The starting design was a nanobody modelled against a DUF1048 domain-containing protein from Lactobacillales, with its CDR2, CDR3 and part of its framework resting on a largely helical surface. All structures and effects on binding described here were computed, not measured, and may be mistaken.

Target sequence: MKLYKLFGVTENWREEKKEYKAYLKRVDAMPDDYKFVFKEIQDYMWTFSDFTGQKILEALSDLLDMFEEGAANNVDVFTLTGDDVGEFADGIVREVASTWIEDRKSKMNKKIKKFREKQK

Starting nanobody: QWQLVESGGGLVQAGGSLRLSCTASGFDISDATMAWYRQTAGNEREWVAFIFRSGIKVYAKSVKGRFTISRDNAKNTVYLQMNSLKPEDTAVYYCATFVRSRSGGGTFFYWGQGTPVTVSS

Structure prediction before any mutation:
């Protein structure tokens, strides 16, 4: 439901609704071990979504592609993630968060620079 | 015909550096998640680094700060820059791809043949 709300803010509302429903079907169609692990990672990553929502969606889309391909080729899900799934998920979240923080800092610095130039 | 060909492995002293390359043919890496895995003697393959389609890079704890994954879409090649190498990094390194093709035939996952890296103490 939270993913649906994120998709529903643009002028292409109908297309975004289709994409969200397609996403849910793709997740549900995976084998049980892949589906369980994906949902646990998704839930972990959503605890950080208030600041990184769009980048979380990008990461989840990438992860889903990877999981579907692994499942289709009968690769053990723990070969993809390693035994410590939490470490794997945390690595994704920290990279997303780091990128988001750097972007926000850069935007603030540009505004401050413009302010200082105007005061000359 | 699709392939992943790893290169750049070899023998290096501890503290040294190597750059591994993985060149793809038969598909476009810009549409793919690319990864490096490694396998030490007597163990299963383990992930080292991913570069997702979105450009997000993820590293295993044991290599973070020392290894850098990157890609050059024009050359259809992914790289692993390995710095500050340790004897524990001795392994066969495998390139892997996770491709979702919209135009030509669904999804696929491939390993390359591997490139051996030996780090002497």
């Amino acid at each position: 439901m939270k993913l649906y709300k994120l998709f529903g803010v643009t002028e292409n509302w109908r297309e975004e609704k289709k994409e969200y429903k397609a996403y849910l079907k793709r997740v549900d169609a995976m084998p049980d071990d892949y589906k369980f692990v994906f949902k646990e990672i998704q839930d972990y990553m959503w605890t950080f979504s208030d600041f990184t929502g769009q980048k979380i969606l990008e990461a989840l889309s990438d992860l889903l592609d990877m999981f579907e391909e692994g499942a289709a080729n009968n690769v053990d899900v723990f070969t993809l993630t390693g035994d410590d799934v939490g470490e794997f998920a945390d690595g994704i979240v920290r990279e997303v968060a780091s990128t988001w923080i750097e972007d926000r800092k850069s935007k603030m610095n540009k505004k401050i620079k413009k302010f200082r130039e105007k005061q000359k | 015909q699709w392939q992943l060909v790893e290169s750049g492995g070899g023998l290096v002293q501890a503290g040294g550096s190597l750059r591994l390359s993985c060149t793809a043919s038969g598909f476009d890496i810009s549409d793919a998640t690319m990864a490096w895995y490694r396998q030490t003697a007597g163990n299963e393959r383990e992930w080292v680094a991913f570069i997702f389609r979105s450009g997000i890079k993820v590293y295993a704890k044991s290599v973070k700060g020392r290894f850098t994954i990157s890609r050059d879409n024009a050359k259809n090649t992914v790289y692993l820059q390995m710095n500050s190498l340790k004897p524990e990094d001795t392994a066969v390194y495998y390139c892997a791809t996770f491709v979702r093709s919209r135009s030509g035939g669904g999804t696929f996952f491939y390993w390359g043949q591997g490139t051996p890296v030996t780090v002497s103490s």

Residues are numbered sequentially along each chain, without an antibody numbering scheme. The binder's W47, F50, F52, V58 and F98 covered a hydrophobic patch formed by target M66, L80, F88 and I92, while its Y37 and W47 hydrogen-bonded to the target backbone. Alongside ran an acidic helix, where binder R53 formed salt bridges with target D62 and D65, and binder R100 with D65.

## Round 1: positions 52 and 108

Swapping F to M at position 52 in CDR2 and F to Y at position 108 in CDR3 left predicted affinity about the same, and neither swap was kept. Methionine, also sizeable and hydrophobic, lay against target D62 and I92 as phenylalanine had. Y108 hydrogen-bonded to target E69 through its backbone, where F108 had only grazed E69 and N73.

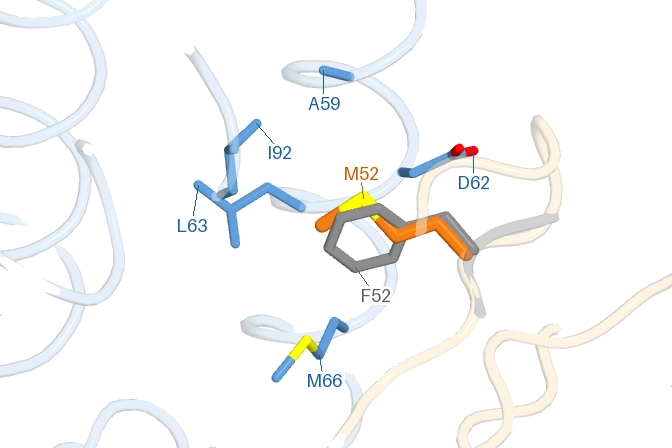
F to M at position 52 near target D62, M66 and I92, with the old side chain gray, the new one orange and target residues blue. The close-ups each come from a single predicted structure, whose polar contacts are dashed; some don't hold up in repeat predictions, and the text doesn't count them.

## Round 2: position 57

With K to L at position 57 in CDR2, the design ranked level with the start, which remained the running best. Either residue only brushed target E95, suggesting that this side chain contributed little. Elsewhere, binder Y37 lost its packing against target T79, and binder S54 its backbone hydrogen bond to D62, at no evident cost.

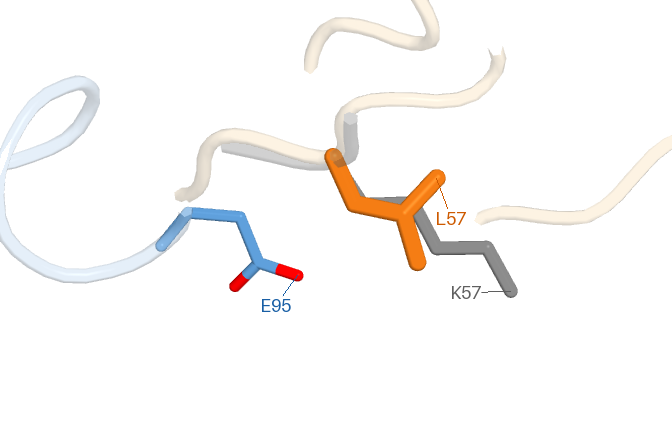
K to L at position 57, with target E95.

## Round 3: positions 50 and 100

Predicted affinity decreased with F to V at position 50 in CDR2 and R to Y at position 100 in CDR3. F50 had covered target M66 and F88, and R100 had paired with target D65. The variant could not be placed reliably, so its contacts were unknown. Losing either hydrophobic bulk or positive charge could have been responsible.

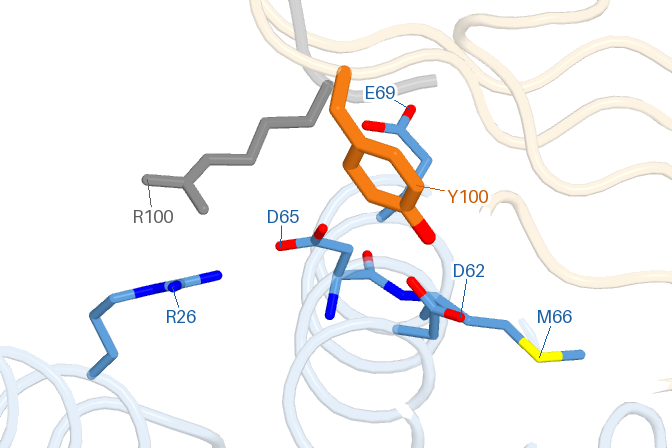
R to Y at position 100, with target R26, D65 and E69.

## Round 4: positions 52 and 56

Two CDR2 swaps, F to V at position 52 and I to T at position 56, ranked far worse. F52 had rested on target D62 and I92, and I56 on target A59 and E95. No dependable model of the new complex emerged. Valine's shorter reach and threonine's polarity may both have eroded the packing.

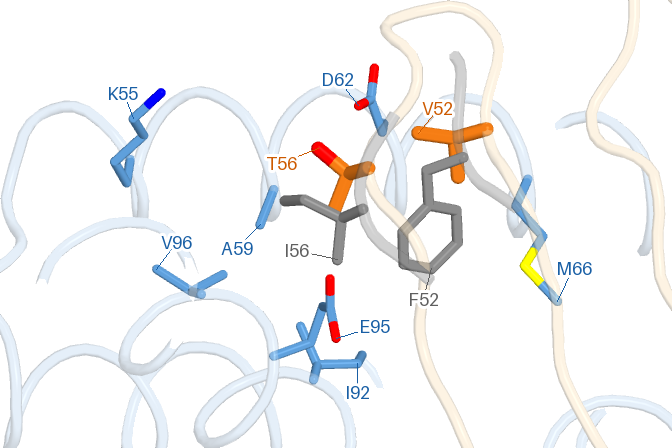
F to V at position 52 and I to T at position 56, near target A59, D62, I92 and E95.

## Round 5: position 100

On its own, R to Y at position 100 was expected to reduce affinity. The salt bridge to target D65 gave way to packing and a backbone hydrogen bond with target E69, and some framework contacts shifted. A positive side chain probably suited this acidic stretch better, despite the like charge of target R26 nearby.

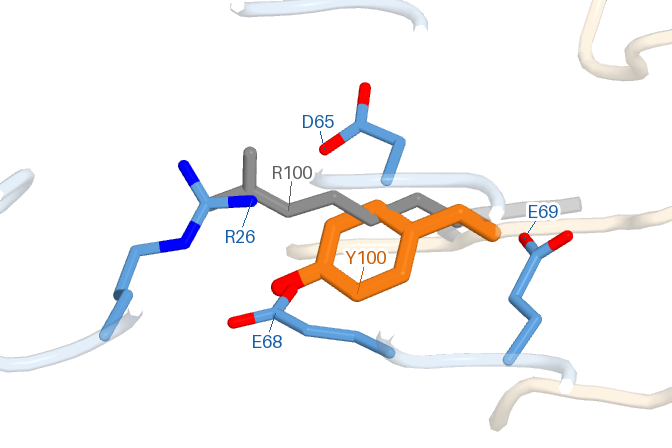
R to Y at position 100, beside target R26, D65, E68 and E69.

## Round 6: positions 52 and 53

Combining F to R at position 52 with R to E at position 53 sharply decreased predicted affinity. The first put a charge where a ring had met target I92. The second put an acid where arginine had bridged to target D62 and D65. Repulsion and lost hydrophobic contact were both plausible, although the variant's placement was too uncertain to tell.

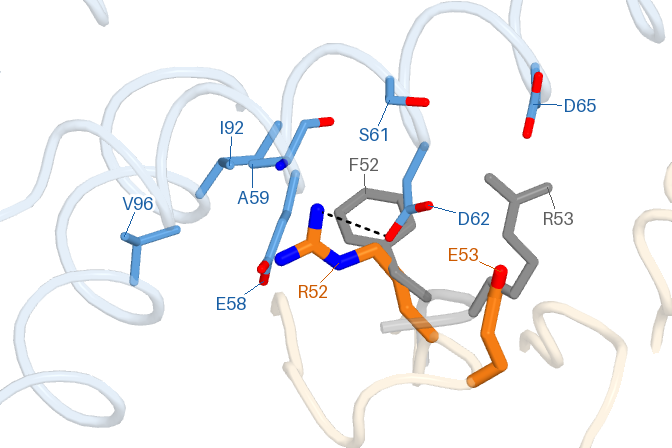
F to R at position 52 and R to E at position 53, near target D62, D65 and I92.

## Round 7: positions 57 and 100

The ranking hardly moved with K to N at position 57 and R to K at position 100, so the start stayed the running best. N57 remained at the fringe of target E95. K100 preserved the salt bridge to target D65 and added one to E68, consistent with either basic residue serving here.

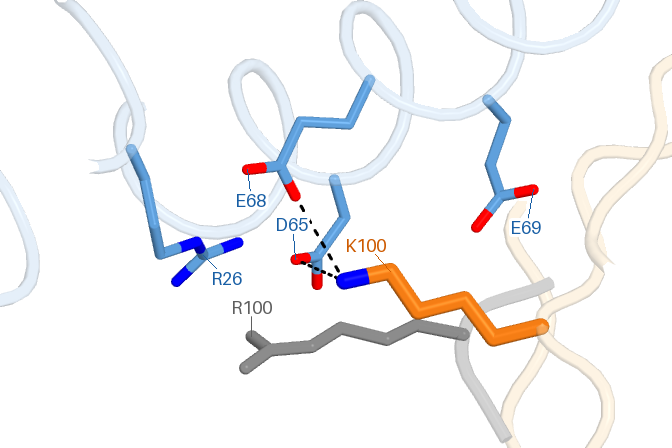
R to K at position 100, with target R26, D65, E68 and E69.

## Round 8: position 56

Swapping I to Y at position 56 increased predicted affinity and gave a new running best. Isoleucine had touched target A59 and E95. Tyrosine kept those contacts, extended to E58, V96 and T99, and hydrogen-bonded to E58, while the backbone of binder K57 bonded to target E95. A broad ring with a polar tip appeared well matched to this partly hydrophobic, partly acidic surface.

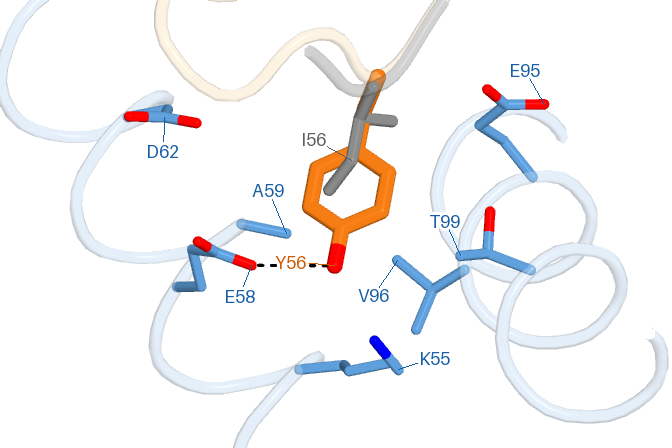
I to Y at position 56, among target E58, A59, E95, V96 and T99.

## Round 9: positions 31 and 99

Added to the Y56 design, D to K at position 31 in CDR1 and V to F at position 99 in CDR3 made little difference to predicted affinity and were dropped. Position 31 had no stable target contact before or after, and position 99 only skimmed target E69. The added charge and bulk probably lay too far from the surface to count.

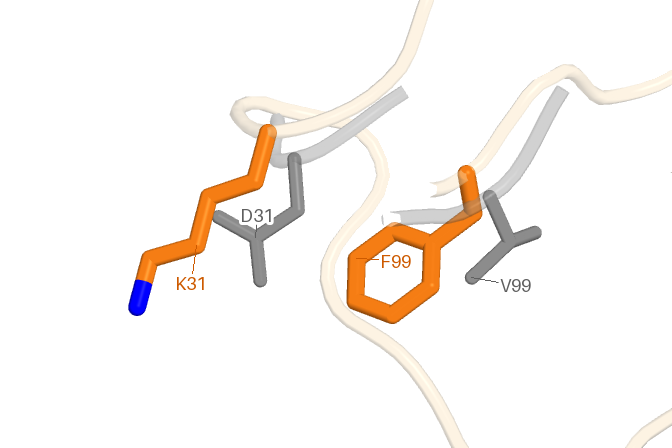
D to K at position 31 and V to F at position 99, with no target residue close enough to draw.

## Round 10: positions 56 and 107

The variant with Y to L at position 56 and T to K at position 107 in CDR3 ranked worse. L56 still met target E95 and V96, but not E58, A59 or T99, and binder K57 lost its backbone bond. K107 gave up threonine's packing against target E69 and scarcely reached N73. Removing tyrosine was a likely cause, though the swaps were not separated.

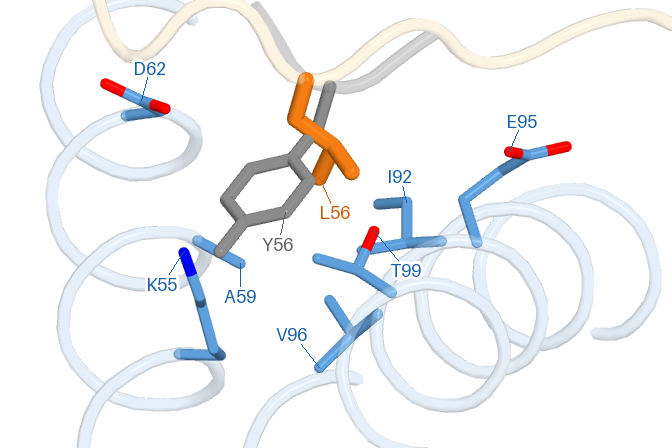
Y to L at position 56, with target A59, E95, V96 and T99.

## Round 11: positions 58 and 98

Together, V to L at position 58 in CDR2 and F to Q at position 98 in CDR3 were expected to reduce affinity greatly. V58 had sat against target G91 and I92, and F98 against target M66, E69 and L80. The variant found no convincing position on the target. Leucine may have crowded a close fit, and polar glutamine may have covered the hydrophobic patch poorly.

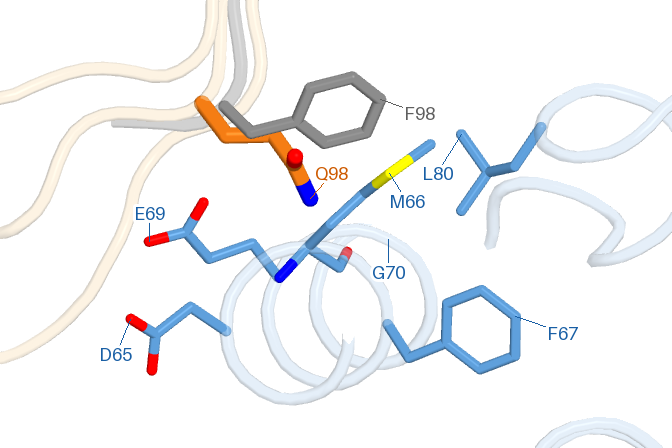
F to Q at position 98, near target M66, E69 and L80.

## Round 12: position 108

Alone, F to Y at position 108 left predicted affinity essentially unchanged and was not kept. As in round 1, glancing contact with target E69 and N73 became a backbone hydrogen bond to E69. That bond did not involve the added hydroxyl, which seemed to offer little.

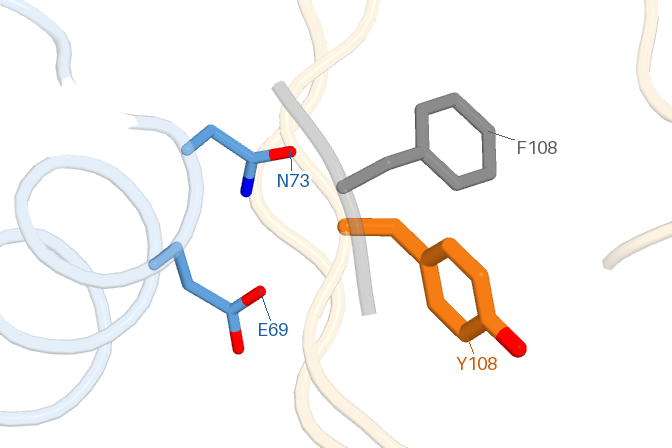
F to Y at position 108, with target E69 and N73.

## Round 13: positions 107 and 108

Pairing T to L at position 107 with F to Y at position 108 ranked better, and both entered the running best. Where threonine had met only target E69, leucine lay along E68, E69 and A72 and made a backbone hydrogen bond to N73. Y108 stayed marginal. Given round 12, leucine probably drove the gain, perhaps by covering the alanine and the nonpolar stems of the glutamates.

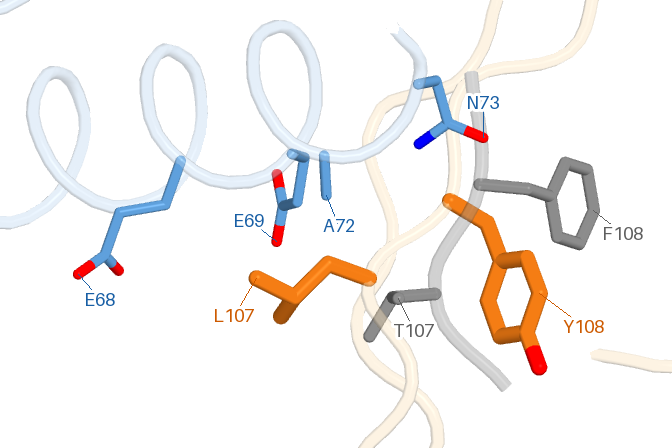
T to L at position 107 and F to Y at position 108, beside target E68, E69, A72 and N73.

## Round 14: positions 99 and 104

The CDR3 swaps V to F at position 99 and G to T at position 104 were expected to enhance affinity, and both were carried forward. Their own contacts did not explain this, since neither position engaged the target appreciably before or after. Elsewhere, binder T33, F50 and F98 gained packing against target M66, L80 and G70, respectively, suggesting an effect on loop shape. F99 had brought no gain in round 9, so T104 or the combination may have mattered.

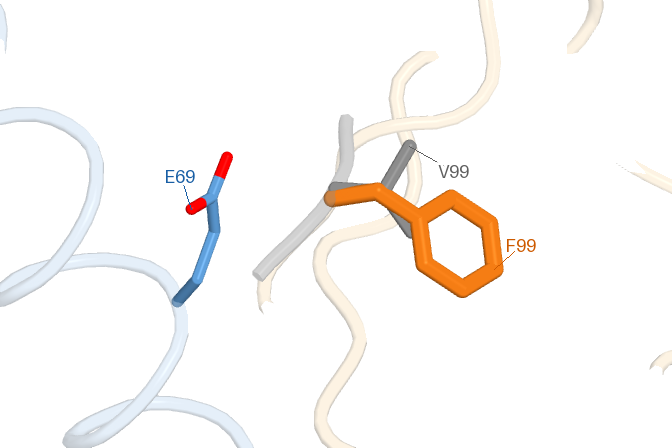
V to F at position 99, with target E69.

## Round 15: position 100

Predicted affinity held steady with R to K at position 100, and arginine was retained. R100 had by now formed salt bridges with target D65, E68 and E69, whereas lysine made only a backbone hydrogen bond to E69. Read with rounds 5 and 7, this suggested that positive charge mattered more than any particular bridge.

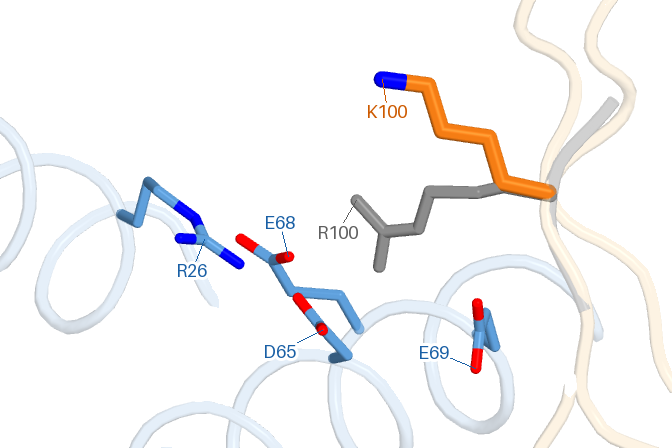
R to K at position 100, near target R26, D65, E68 and E69.

## Round 16: positions 54 and 98

With S to Y at position 54 in CDR2 and F to K at position 98, the design ranked far worse. Its binding geometry was unresolved. The small S54 had hydrogen-bonded to target D62, where tyrosine may not have fitted. F98 had covered target M66, E69, G70 and L80, a partly hydrophobic site where burying a charge could be costly.

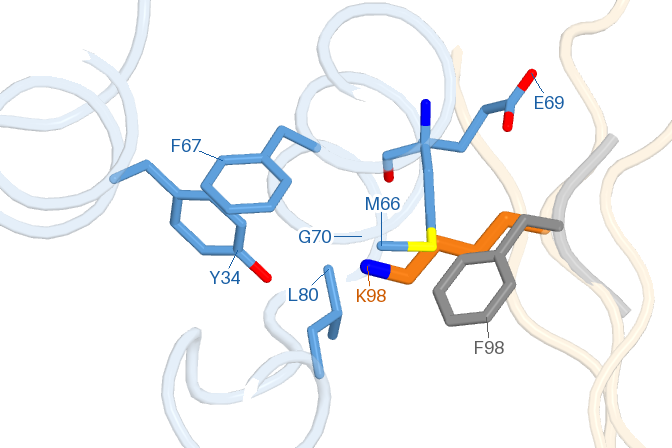
F to K at position 98, with the variant laid onto the earlier design's pose near target M66, E69, G70 and L80.

## Round 17: position 55

Swapping G to S at position 55 in CDR2 had no clear effect on the ranking, and glycine stayed. Both residues made only fleeting contact with target E95. Binder F52 lost its packing against target I92, but a small side chain at position 55 seemed tolerated.

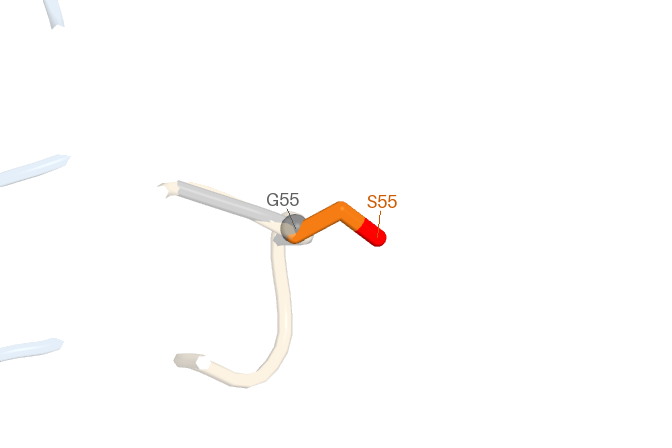
G to S at position 55, with no target residue near enough to show.

## Round 18: positions 99 and 108

Predicted affinity decreased steeply with F to L at position 99 and Y to L at position 108. Direct contacts offered little explanation: position 99 still grazed target E69, and L108 gained a backbone hydrogen bond to it. Despite new polar contacts elsewhere, binder T33 and F52 lost their packing against target M66, and binder F50 against L80. One or both aromatic rings may have supported that packing indirectly.

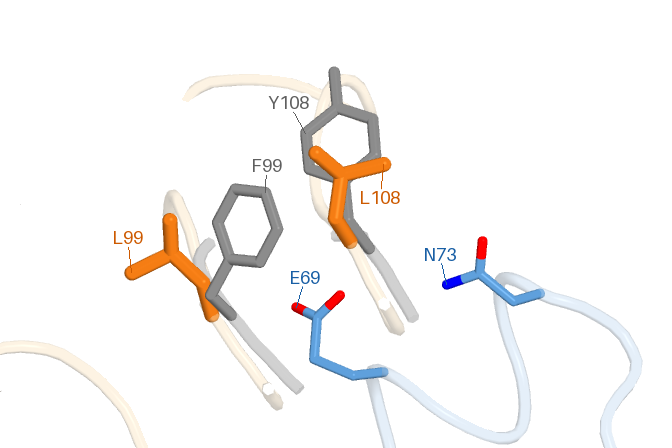
F to L at position 99 and Y to L at position 108, with target E69 and N73.

## The final design and the target's preferences

The best design overall came from round 14 and ranked far better than the start, with a confidently predicted interface. It carried Y56, F99, T104, L107 and Y108.

Final nanobody: QWQLVESGGGLVQAGGSLRLSCTASGFDISDATMAWYRQTAGNEREWVAFIFRSGYKVYAKSVKGRFTISRDNAKNTVYLQMNSLKPEDTAVYYCATFFRSRSTGGLYFYWGQGTPVTVSS

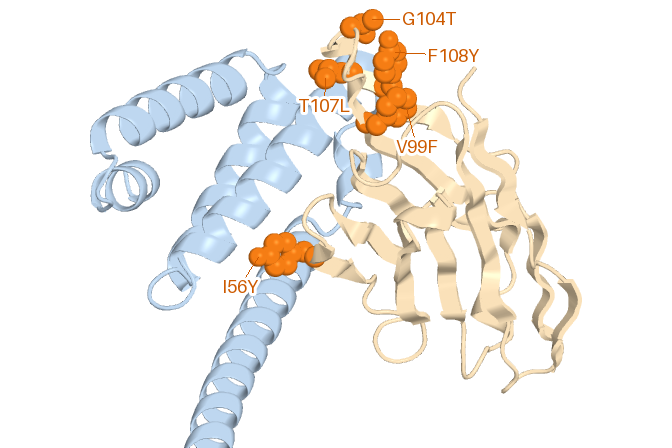
The whole final complex, with the target pale blue, the binder pale orange and side chains that differ from the start as orange spheres.

The predictions favored a hydrophobic center, with binder F50, F52, V58 and F98 over target M66, L80, F88 and I92, flanked by framework Y37 and W47 bonding to the target backbone. Methionine was tolerated at position 52. At the edges, they favored broader packing from tyrosine at position 56 and, probably, leucine at position 107. Facing the acidic helix, the best design kept a small hydrogen-bonding S54 and positive side chains at positions 53 and 100, the latter accepting arginine or lysine. Binder F99, T104 and Y108 hardly met the target but may have helped shape CDR3.

The predictions disfavored tyrosine at position 100, along with variants that put valine at position 50 or 52, brought polar or charged residues into the center, made position 53 acidic, enlarged position 54 or 58, or replaced both rings at positions 99 and 108. Apart from the first, these cautions came from paired swaps, so they apply more firmly to the combinations than to any single residue.